# Side-chain replacements in a minibinder against a DUF4258 protein

The surface that this minibinder covers on its target, a DUF4258 domain-containing protein from Thermococcaceae, has three parts. An N-terminal helix mixes hydrophobic and charged side chains, a short helical stretch leads into a strand with backbone available for hydrogen bonding, and a loop near the C-terminus completes the site.

Target sequence: MDFRKFVRLLDSGSISEILLTDHVKLRLKQRNVDPKLVEELLLKRQKALRGVEHQGGNRFKLTYVHPESRGMDLVIVVEARERKSKMRLTVITAFPQPASRRIRVSEDGEKC

The 73-residue binder meets this surface mainly through four strands, with some contact from its loops and helix.

Starting binder sequence: MEVEITERYLVKGNKKYPVYIVRRRDGKRITYRVYYTYDGKDYDDYYAENKRELERFLRRLEREAKRRGFELQ

Modelled complex:
């Protein structure tokens, strides 16, 4: 899946399914990440999105503002597969990281 | 919900990276998101509540791009 198609489907809310395996759920628990929060960000919190990396093939890294932890982002890595004009997202991993890692040259004190 | 994508480009020598301007219509509300990259892989995004914010951001993006040696086309 190319980047253009991924963001079209993401921004239109055309997600048919979000899959988290038991292994991923265990890893999320170890990192103090609620699987329901991951699903909520992917489905509903479009304004929290701050970056998208196409890691190759069908794999995308999404960076969200963490809604429950100040100064933090929540990074979610998904594999996206298109089916009938929608996509299925398989969560590969998710982890919190400091929002300071996102500092951009265009951040000169203006609100984004 | 309707989504329309317009493409522009950040160009520097042999490098040509897409800028995706996503227009999202939800009933009467129209919002925008811009995805842009300087490495062809890692995209930053900017969310605009309206067309004025979008146009202001695109002018800022153009200025920043020039500082990095890119032309916004």
């Amino acid at each position: 899946m190319d980047f253009r198609k991924f963001v079209r489907l993401l921004d239109s809310g055309s997600i048919s399914e979000i899959l988290l395996t038991d292994h991923v759920k265990l890893r999320l628990k170890q990192r103090n990440v609620d699987p329901k929060l991951v699903e909520e960000l992917l489905l509903k919190r479009q304004k929290a999105l701050r970056g998208v990396e196409h890691q190759g093939g069908n794999r995308f890294k999404l960076t969200y503002v963490h809604p429950e932890s100040r100064g933090m982002d929540l990074v979610i890595v998904v594999e996206a597969r298109e089916r009938k004009s929608k996509m299925r997202l398989t969560v590969i991993t998710a982890f919190p990281q400091p929002a300071s890692r996102r500092i951009r040259v265009s951040e000169d004190g203006e609100k984004c | 919900m309707e989504v329309e994508i317009t493409e522009r480009y950040l160009v520097k020598g042999n490098k040509k990276y897409p800028v995706y301007i996503v227009r999202r219509r939800d009933g009467k509300r129209i919002t925008y998101r811009v995805y842009y990259t300087y490495d062809g892989k890692d995209y930053d995004d900017y969310y605009a509540e309206n067309k004025r914010e979008l146009e202001r951001f695109l002018r800022r993006l153009e200025r920043e791009a020039k500082r990095r040696g890119f032309e916004l086309q």

All structures here are predicted, and every binding outcome is calculated from them rather than measured. Each variant makes one replacement in the parent, the best binder up to that point.

1. Y20V shrinks a residue on the binder's second strand whose ring rests against target Phe3 and Arg4. Predicted binding is greatly reduced, and the variant cannot be placed reliably on the target. Valine is probably too short to cover this part of the helix.

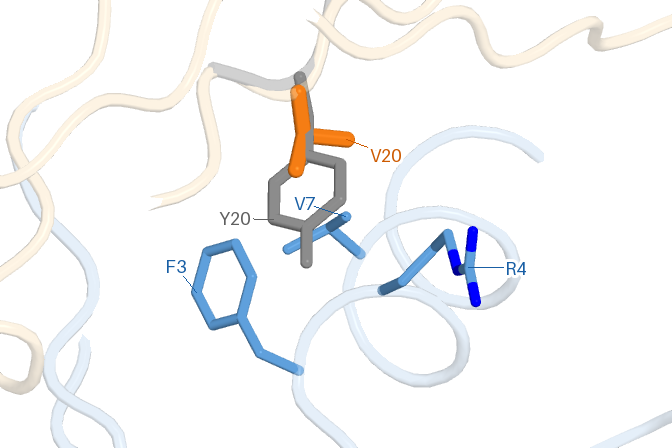
Y20V beside target Phe3, Arg4 and Val7, with the old side chain in gray, the new one in orange and target residues in blue. In every panel, a dashed line is a polar contact in that particular model; the discussion ignores those that don't recur across predictions.

2. Y35L replaces a third-strand tyrosine that touches target Phe3, Val7, Asp11 and Val52 and hydrogen-bonds to Asp11. The result is a large reduction in predicted binding, with no dependable model of the complex. Leucine is hydrophobic, but it lacks the hydroxyl and likely cannot span the target's helix and strand as the ring does.

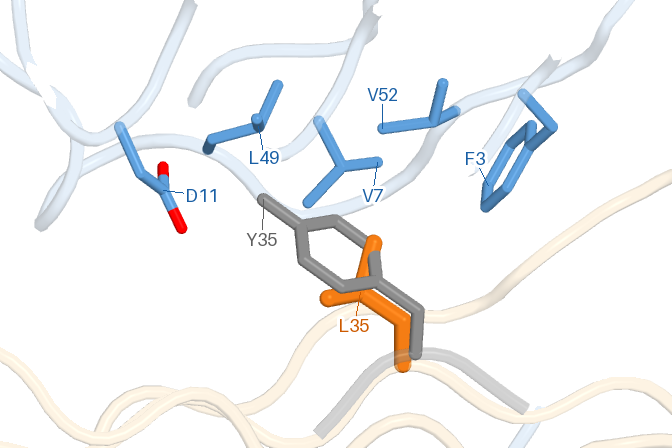
Y35L among target Phe3, Val7, Asp11, Leu49 and Val52.

3. E7L removes a first-strand glutamate that lies against target Arg4 and forms a salt bridge with it. Predicted binding is reduced. Leucine only grazes the arginine, which suggests that the charge pair matters.

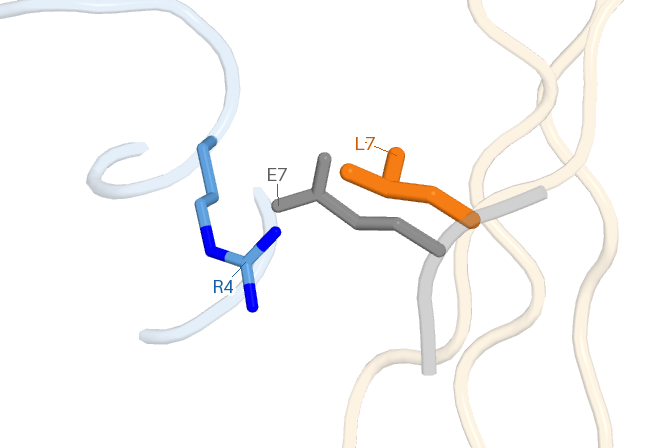
E7L next to target Arg4.

4. R67D reverses a charge on the binder's helix, at a position with no consistent target contact. Predicted binding is essentially unchanged, and the parent stays. Aspartate finds no steady partner either, which may explain the tolerance.

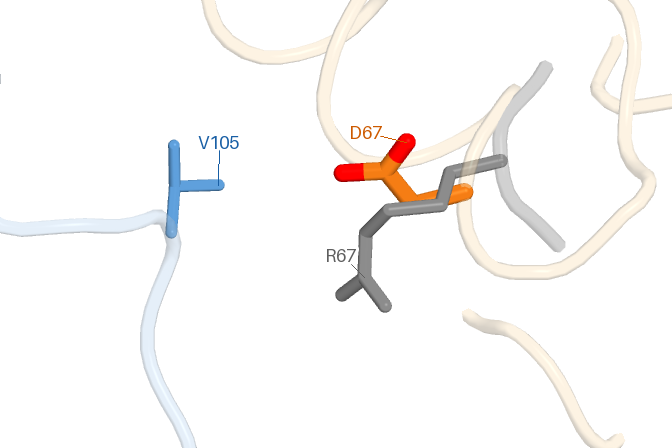
R67D with target Val105.

5. V22A trims a second-strand valine that sits against target Asp11. This reduces predicted binding. Alanine hardly reaches Asp11, and binder Arg33 loses contact with target Leu49. Binder Val3 and Ile5 gain contacts along the target helix, apparently too little to compensate.

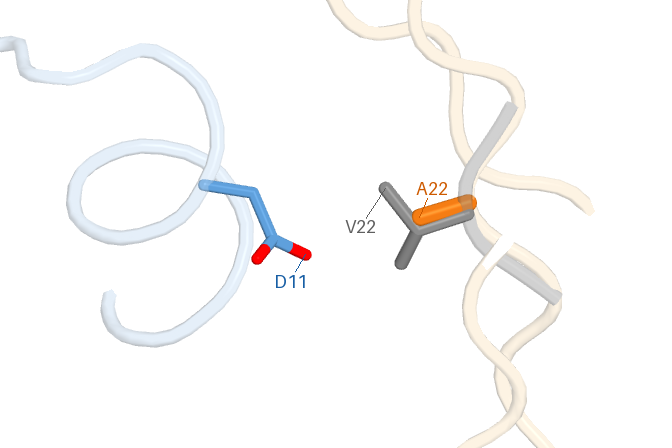
V22A beside target Asp11.

6. D44L puts leucine on the fourth strand in place of an aspartate that leans on target Arg104. Predicted binding is improved, and this variant becomes the parent. Leucine only brushes target Arg50 and Ile103, while binder Arg33 comes off target Leu49, so the contacts offer no clear explanation. One possibility is that a nonpolar group is cheaper than a carboxylate to shield from water here.

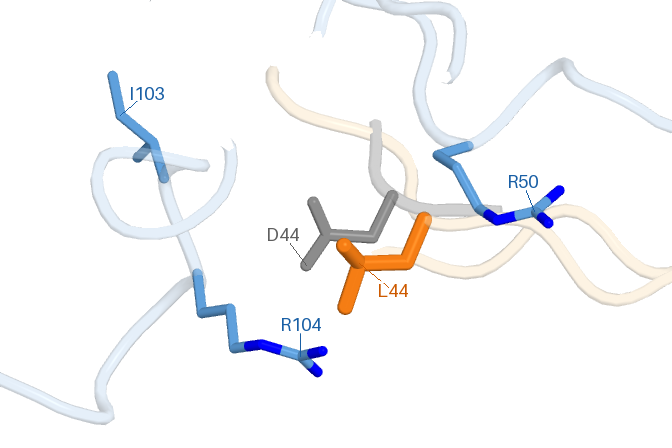
D44L with target Arg50, Ile103 and Arg104.

7. Y43I changes a fourth-strand tyrosine that contacts target Phe3 and pairs through its backbone with target Val52. Predicted binding is sharply reduced. No trustworthy bound arrangement emerges, possibly because branched isoleucine cannot reproduce the fit of a flat ring against Phe3.

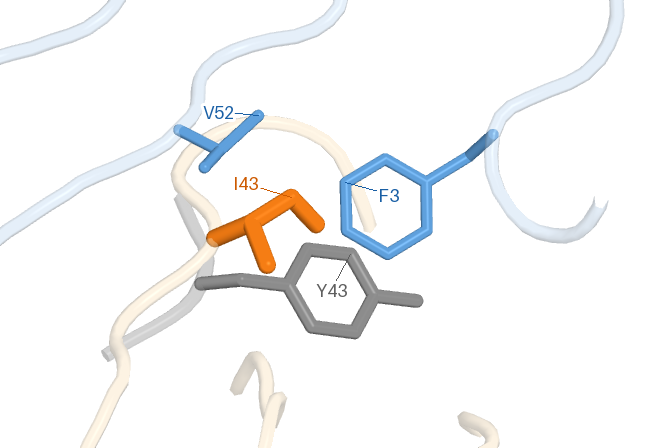
Y43I near target Phe3 and Val52.

8. D39F introduces an aromatic ring in a binder loop, where aspartate has no lasting contact with the target. The variant shows reduced predicted binding. Phenylalanine makes no lasting contact either; binder Lys41 stops packing against target Glu53, and binder Arg33 regains target Leu49. The cause is unclear, though the loop may prefer a small polar residue.

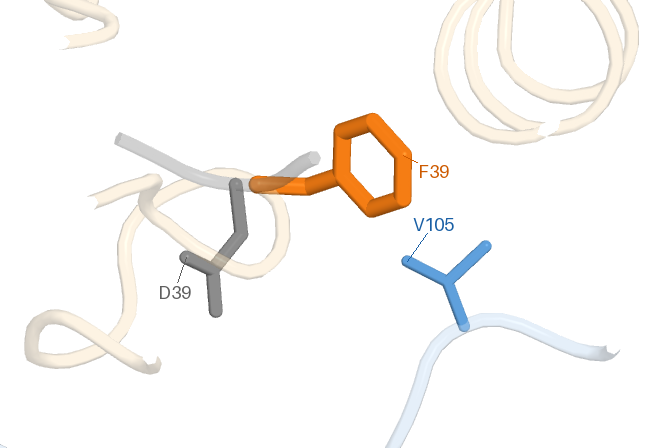
D39F with target Val105.

9. R68Y exchanges an arginine on the binder's helix that just reaches target Val105. Predicted binding stays about the same, so the replacement is not kept. Tyrosine settles against target Lys111, showing that a new modelled contact need not bring an advantage.

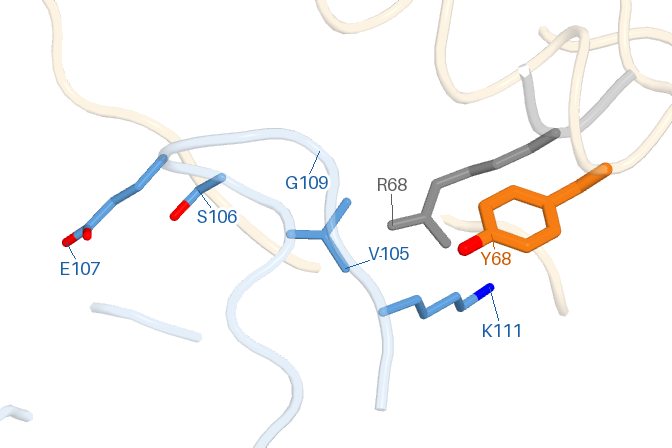
R68Y alongside target Val105, Ser106, Glu107, Gly109 and Lys111.

10. M1R alters the binder's first residue, which lies against target Ser12. There is little change in predicted binding, and the parent is retained. Arginine only skims Ser12, so this terminal contact probably contributes little.

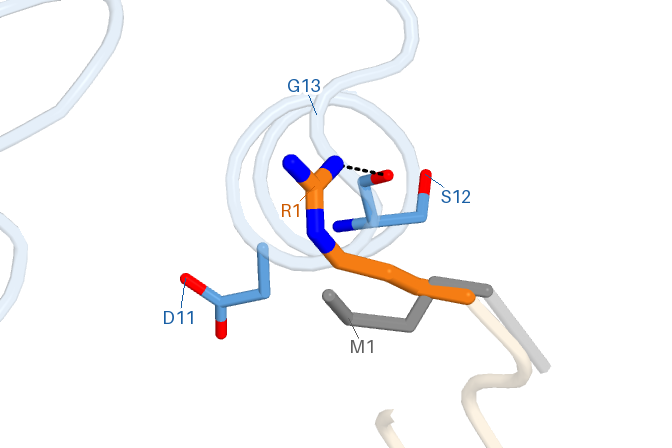
M1R near target Asp11, Ser12 and Gly13.

11. V3D places a charge on the first strand, where valine touches target Arg8, Asp11 and Ser12 and makes a backbone hydrogen bond to Arg8. Predicted binding is strongly reduced, and the binder's placement becomes uncertain. Aspartate likely sacrifices nonpolar packing while bringing a negative charge close to Asp11.

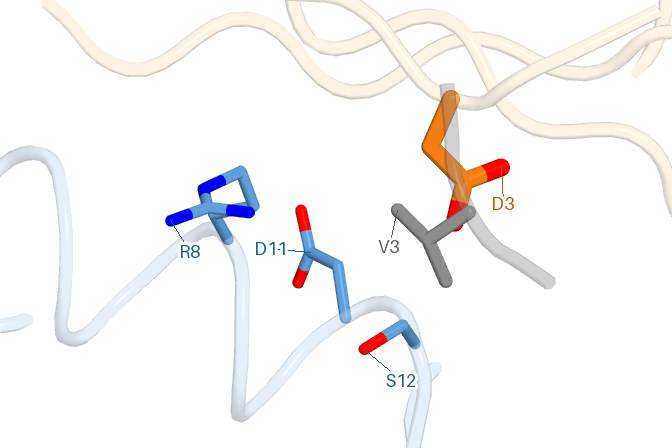
V3D among target Arg8, Asp11 and Ser12.

12. E7I substitutes isoleucine for the glutamate that forms a salt bridge with target Arg4. A large reduction in predicted binding follows. Isoleucine does pack against Arg4, but binder Ile5 loses its own contact with that residue. Together with E7L, this suggests that hydrophobic contact is a poor substitute for the charge pair.

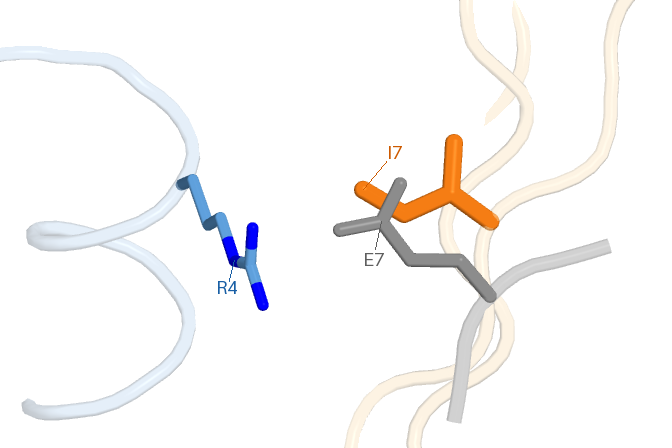
E7I next to target Arg4.

13. R24D reverses the charge of a second-strand arginine that hydrogen-bonds to the backbone of target Asp11. Predicted binding is greatly reduced. The shorter aspartate scarcely meets Asp11; it cannot donate the same hydrogen bond and may also be repelled by the target's carboxylate.

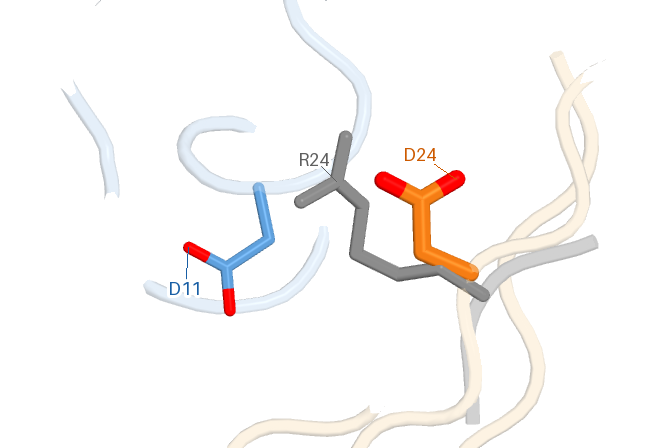
R24D beside target Asp11.

14. Y43A cuts back the tyrosine that rests on target Phe3 and shares a backbone hydrogen bond with target Val52. This leaves predicted binding much reduced. Alanine keeps that bond and touches both residues, while binder Lys41 loses its packing with target Glu53 and binder Arg33 regains target Leu49. Since isoleucine also fares badly, the broad aromatic surface seems to be what counts.

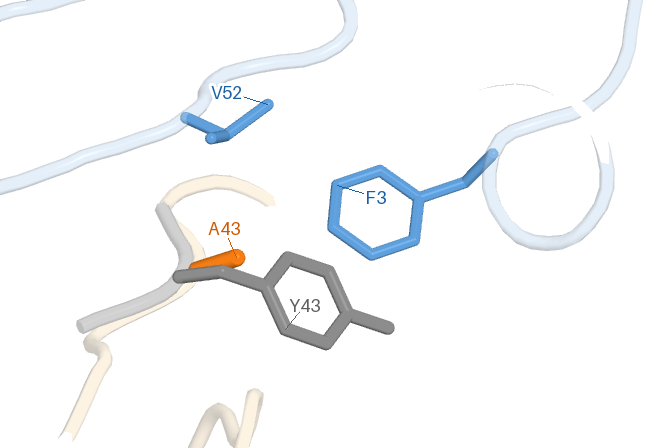
Y43A near target Phe3 and Val52.

15. D42A takes the carboxylate off a fourth-strand residue that lies against target Glu53, itself negatively charged. Predicted binding improves, making D42A/D44L the parent. Alanine lightly touches target Val52, Glu53 and Ile103. Binder Leu44 now packs against target Val105, and binder Arg67 forms a salt bridge with target Asp108. Relief of charge repulsion is the likeliest reason for the gain.

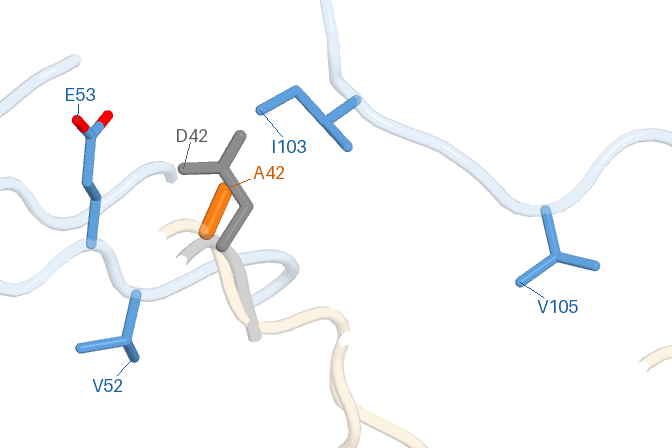
D42A with target Val52, Glu53, Ile103 and Val105.

16. I5Y enlarges a first-strand residue that fits against target Arg4 and Arg8. Predicted binding is severely reduced. Tyrosine contacts target Val7 and Arg8 and hydrogen-bonds to the Arg8 backbone, but binder Val22 loses target Asp11 and binder Arg67 loses its salt bridge. The bulky ring may disturb the way the sheet sits on the helix.

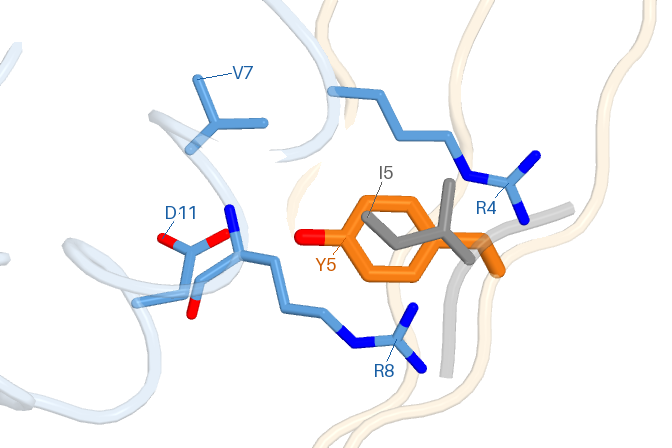
I5Y among target Arg4, Val7, Arg8 and Asp11.

17. R29Q neutralizes a third-strand arginine near the positive charge of target Lys47. Predicted binding is effectively unchanged, and the parent keeps its arginine. Glutamine has no steady target contact, and binder Arg67 loses its salt bridge. Repulsion between long, flexible side chains may be mild enough that removing it gains little.

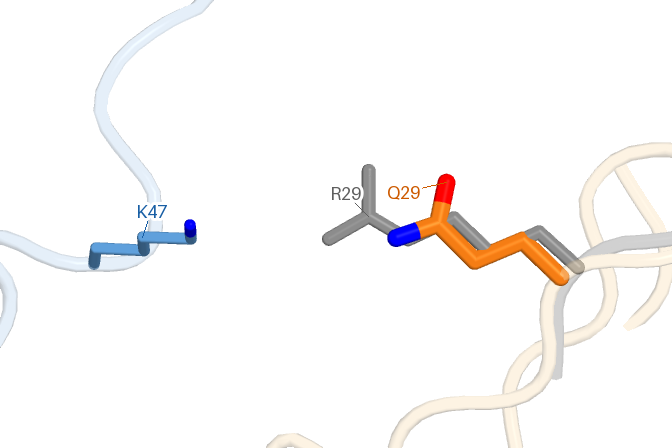
R29Q with target Lys47.

18. R67Q replaces the helix arginine that, in this parent, pairs with target Asp108. With predicted binding about the same, the parent stands. Glutamine makes no regular contact, while binder Arg33 gains a salt bridge to target Asp11. Either the lost pair is worth little or the new one offsets it.

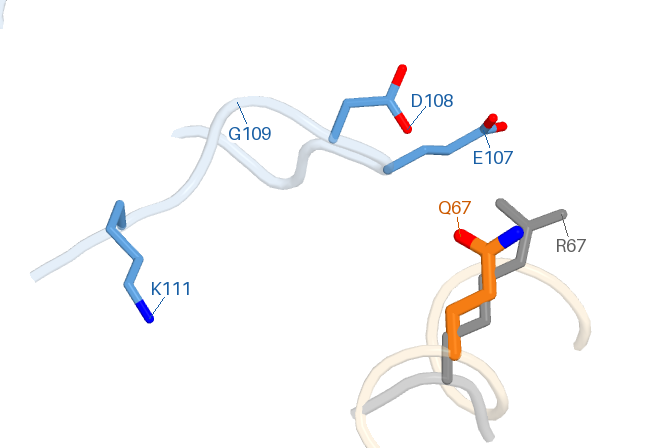
R67Q alongside target Glu107, Asp108, Gly109 and Lys111.

19. D45V replaces a fourth-strand aspartate that touches target Leu49 and Arg50 and hydrogen-bonds to the backbone of target Arg50 and Gly51. Predicted binding is improved, and the replacement is kept. The binder shifts, with valine packing against all three residues and making a backbone-to-backbone hydrogen bond with Arg50. Binder Arg33 gains target Gln46, while binder Leu44 loses target Ile103 and binder Arg67 loses its salt bridge. Valine favors strand geometry and may help the two backbones pair.

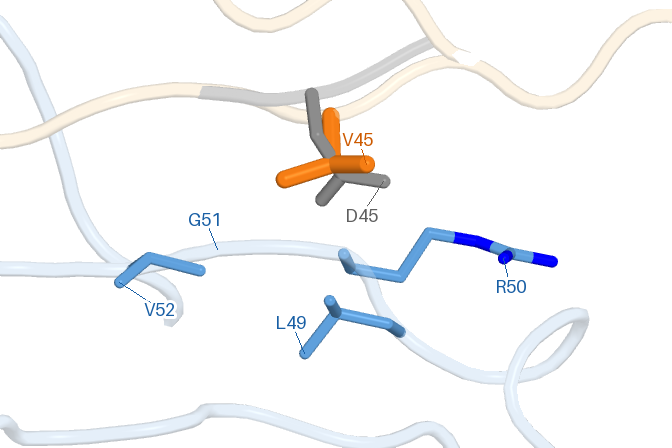
D45V beside target Leu49, Arg50, Gly51 and Val52.

The best design of the series is D42A/D44L/D45V. Its predicted binding is greatly improved over the start, and its interface is modelled with confidence.

Final binder sequence: MEVEITERYLVKGNKKYPVYIVRRRDGKRITYRVYYTYDGKAYLVYYAENKRELERFLRRLEREAKRRGFELQ

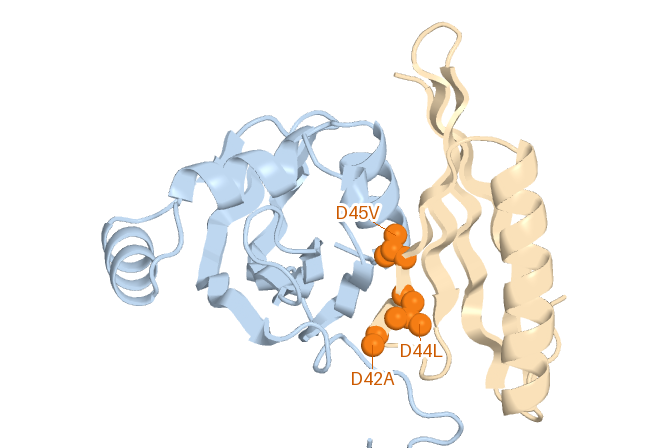
The whole final complex, with the target in pale blue, the binder in pale orange and the side chains that differ from the start as orange spheres.

Against the target's N-terminal helix, the predictions favor aromatic rings at binder positions 20, 35 and 43, all tyrosines gathered around target Phe3. Beside them they favor compact branched side chains, as in binder Val3, Ile5 and Val22. Two polar contacts also appear important: an acid at position 7 for target Arg4, and a long hydrogen-bond donor at position 24 for the backbone of target Asp11.

Along the target's strand, the predictions favor backbone pairing through binder positions 43 and 45, with nonpolar residues in place of aspartate at 42, 44 and 45. Binder positions 1, 29, 67 and 68 tolerate the replacements tried but gain nothing from them. The changes to avoid in the binder are losing any of the three rings, placing an acid at 3 or 24, making position 7 hydrophobic, shrinking 22, and adding a bulky aromatic at 5 or 39.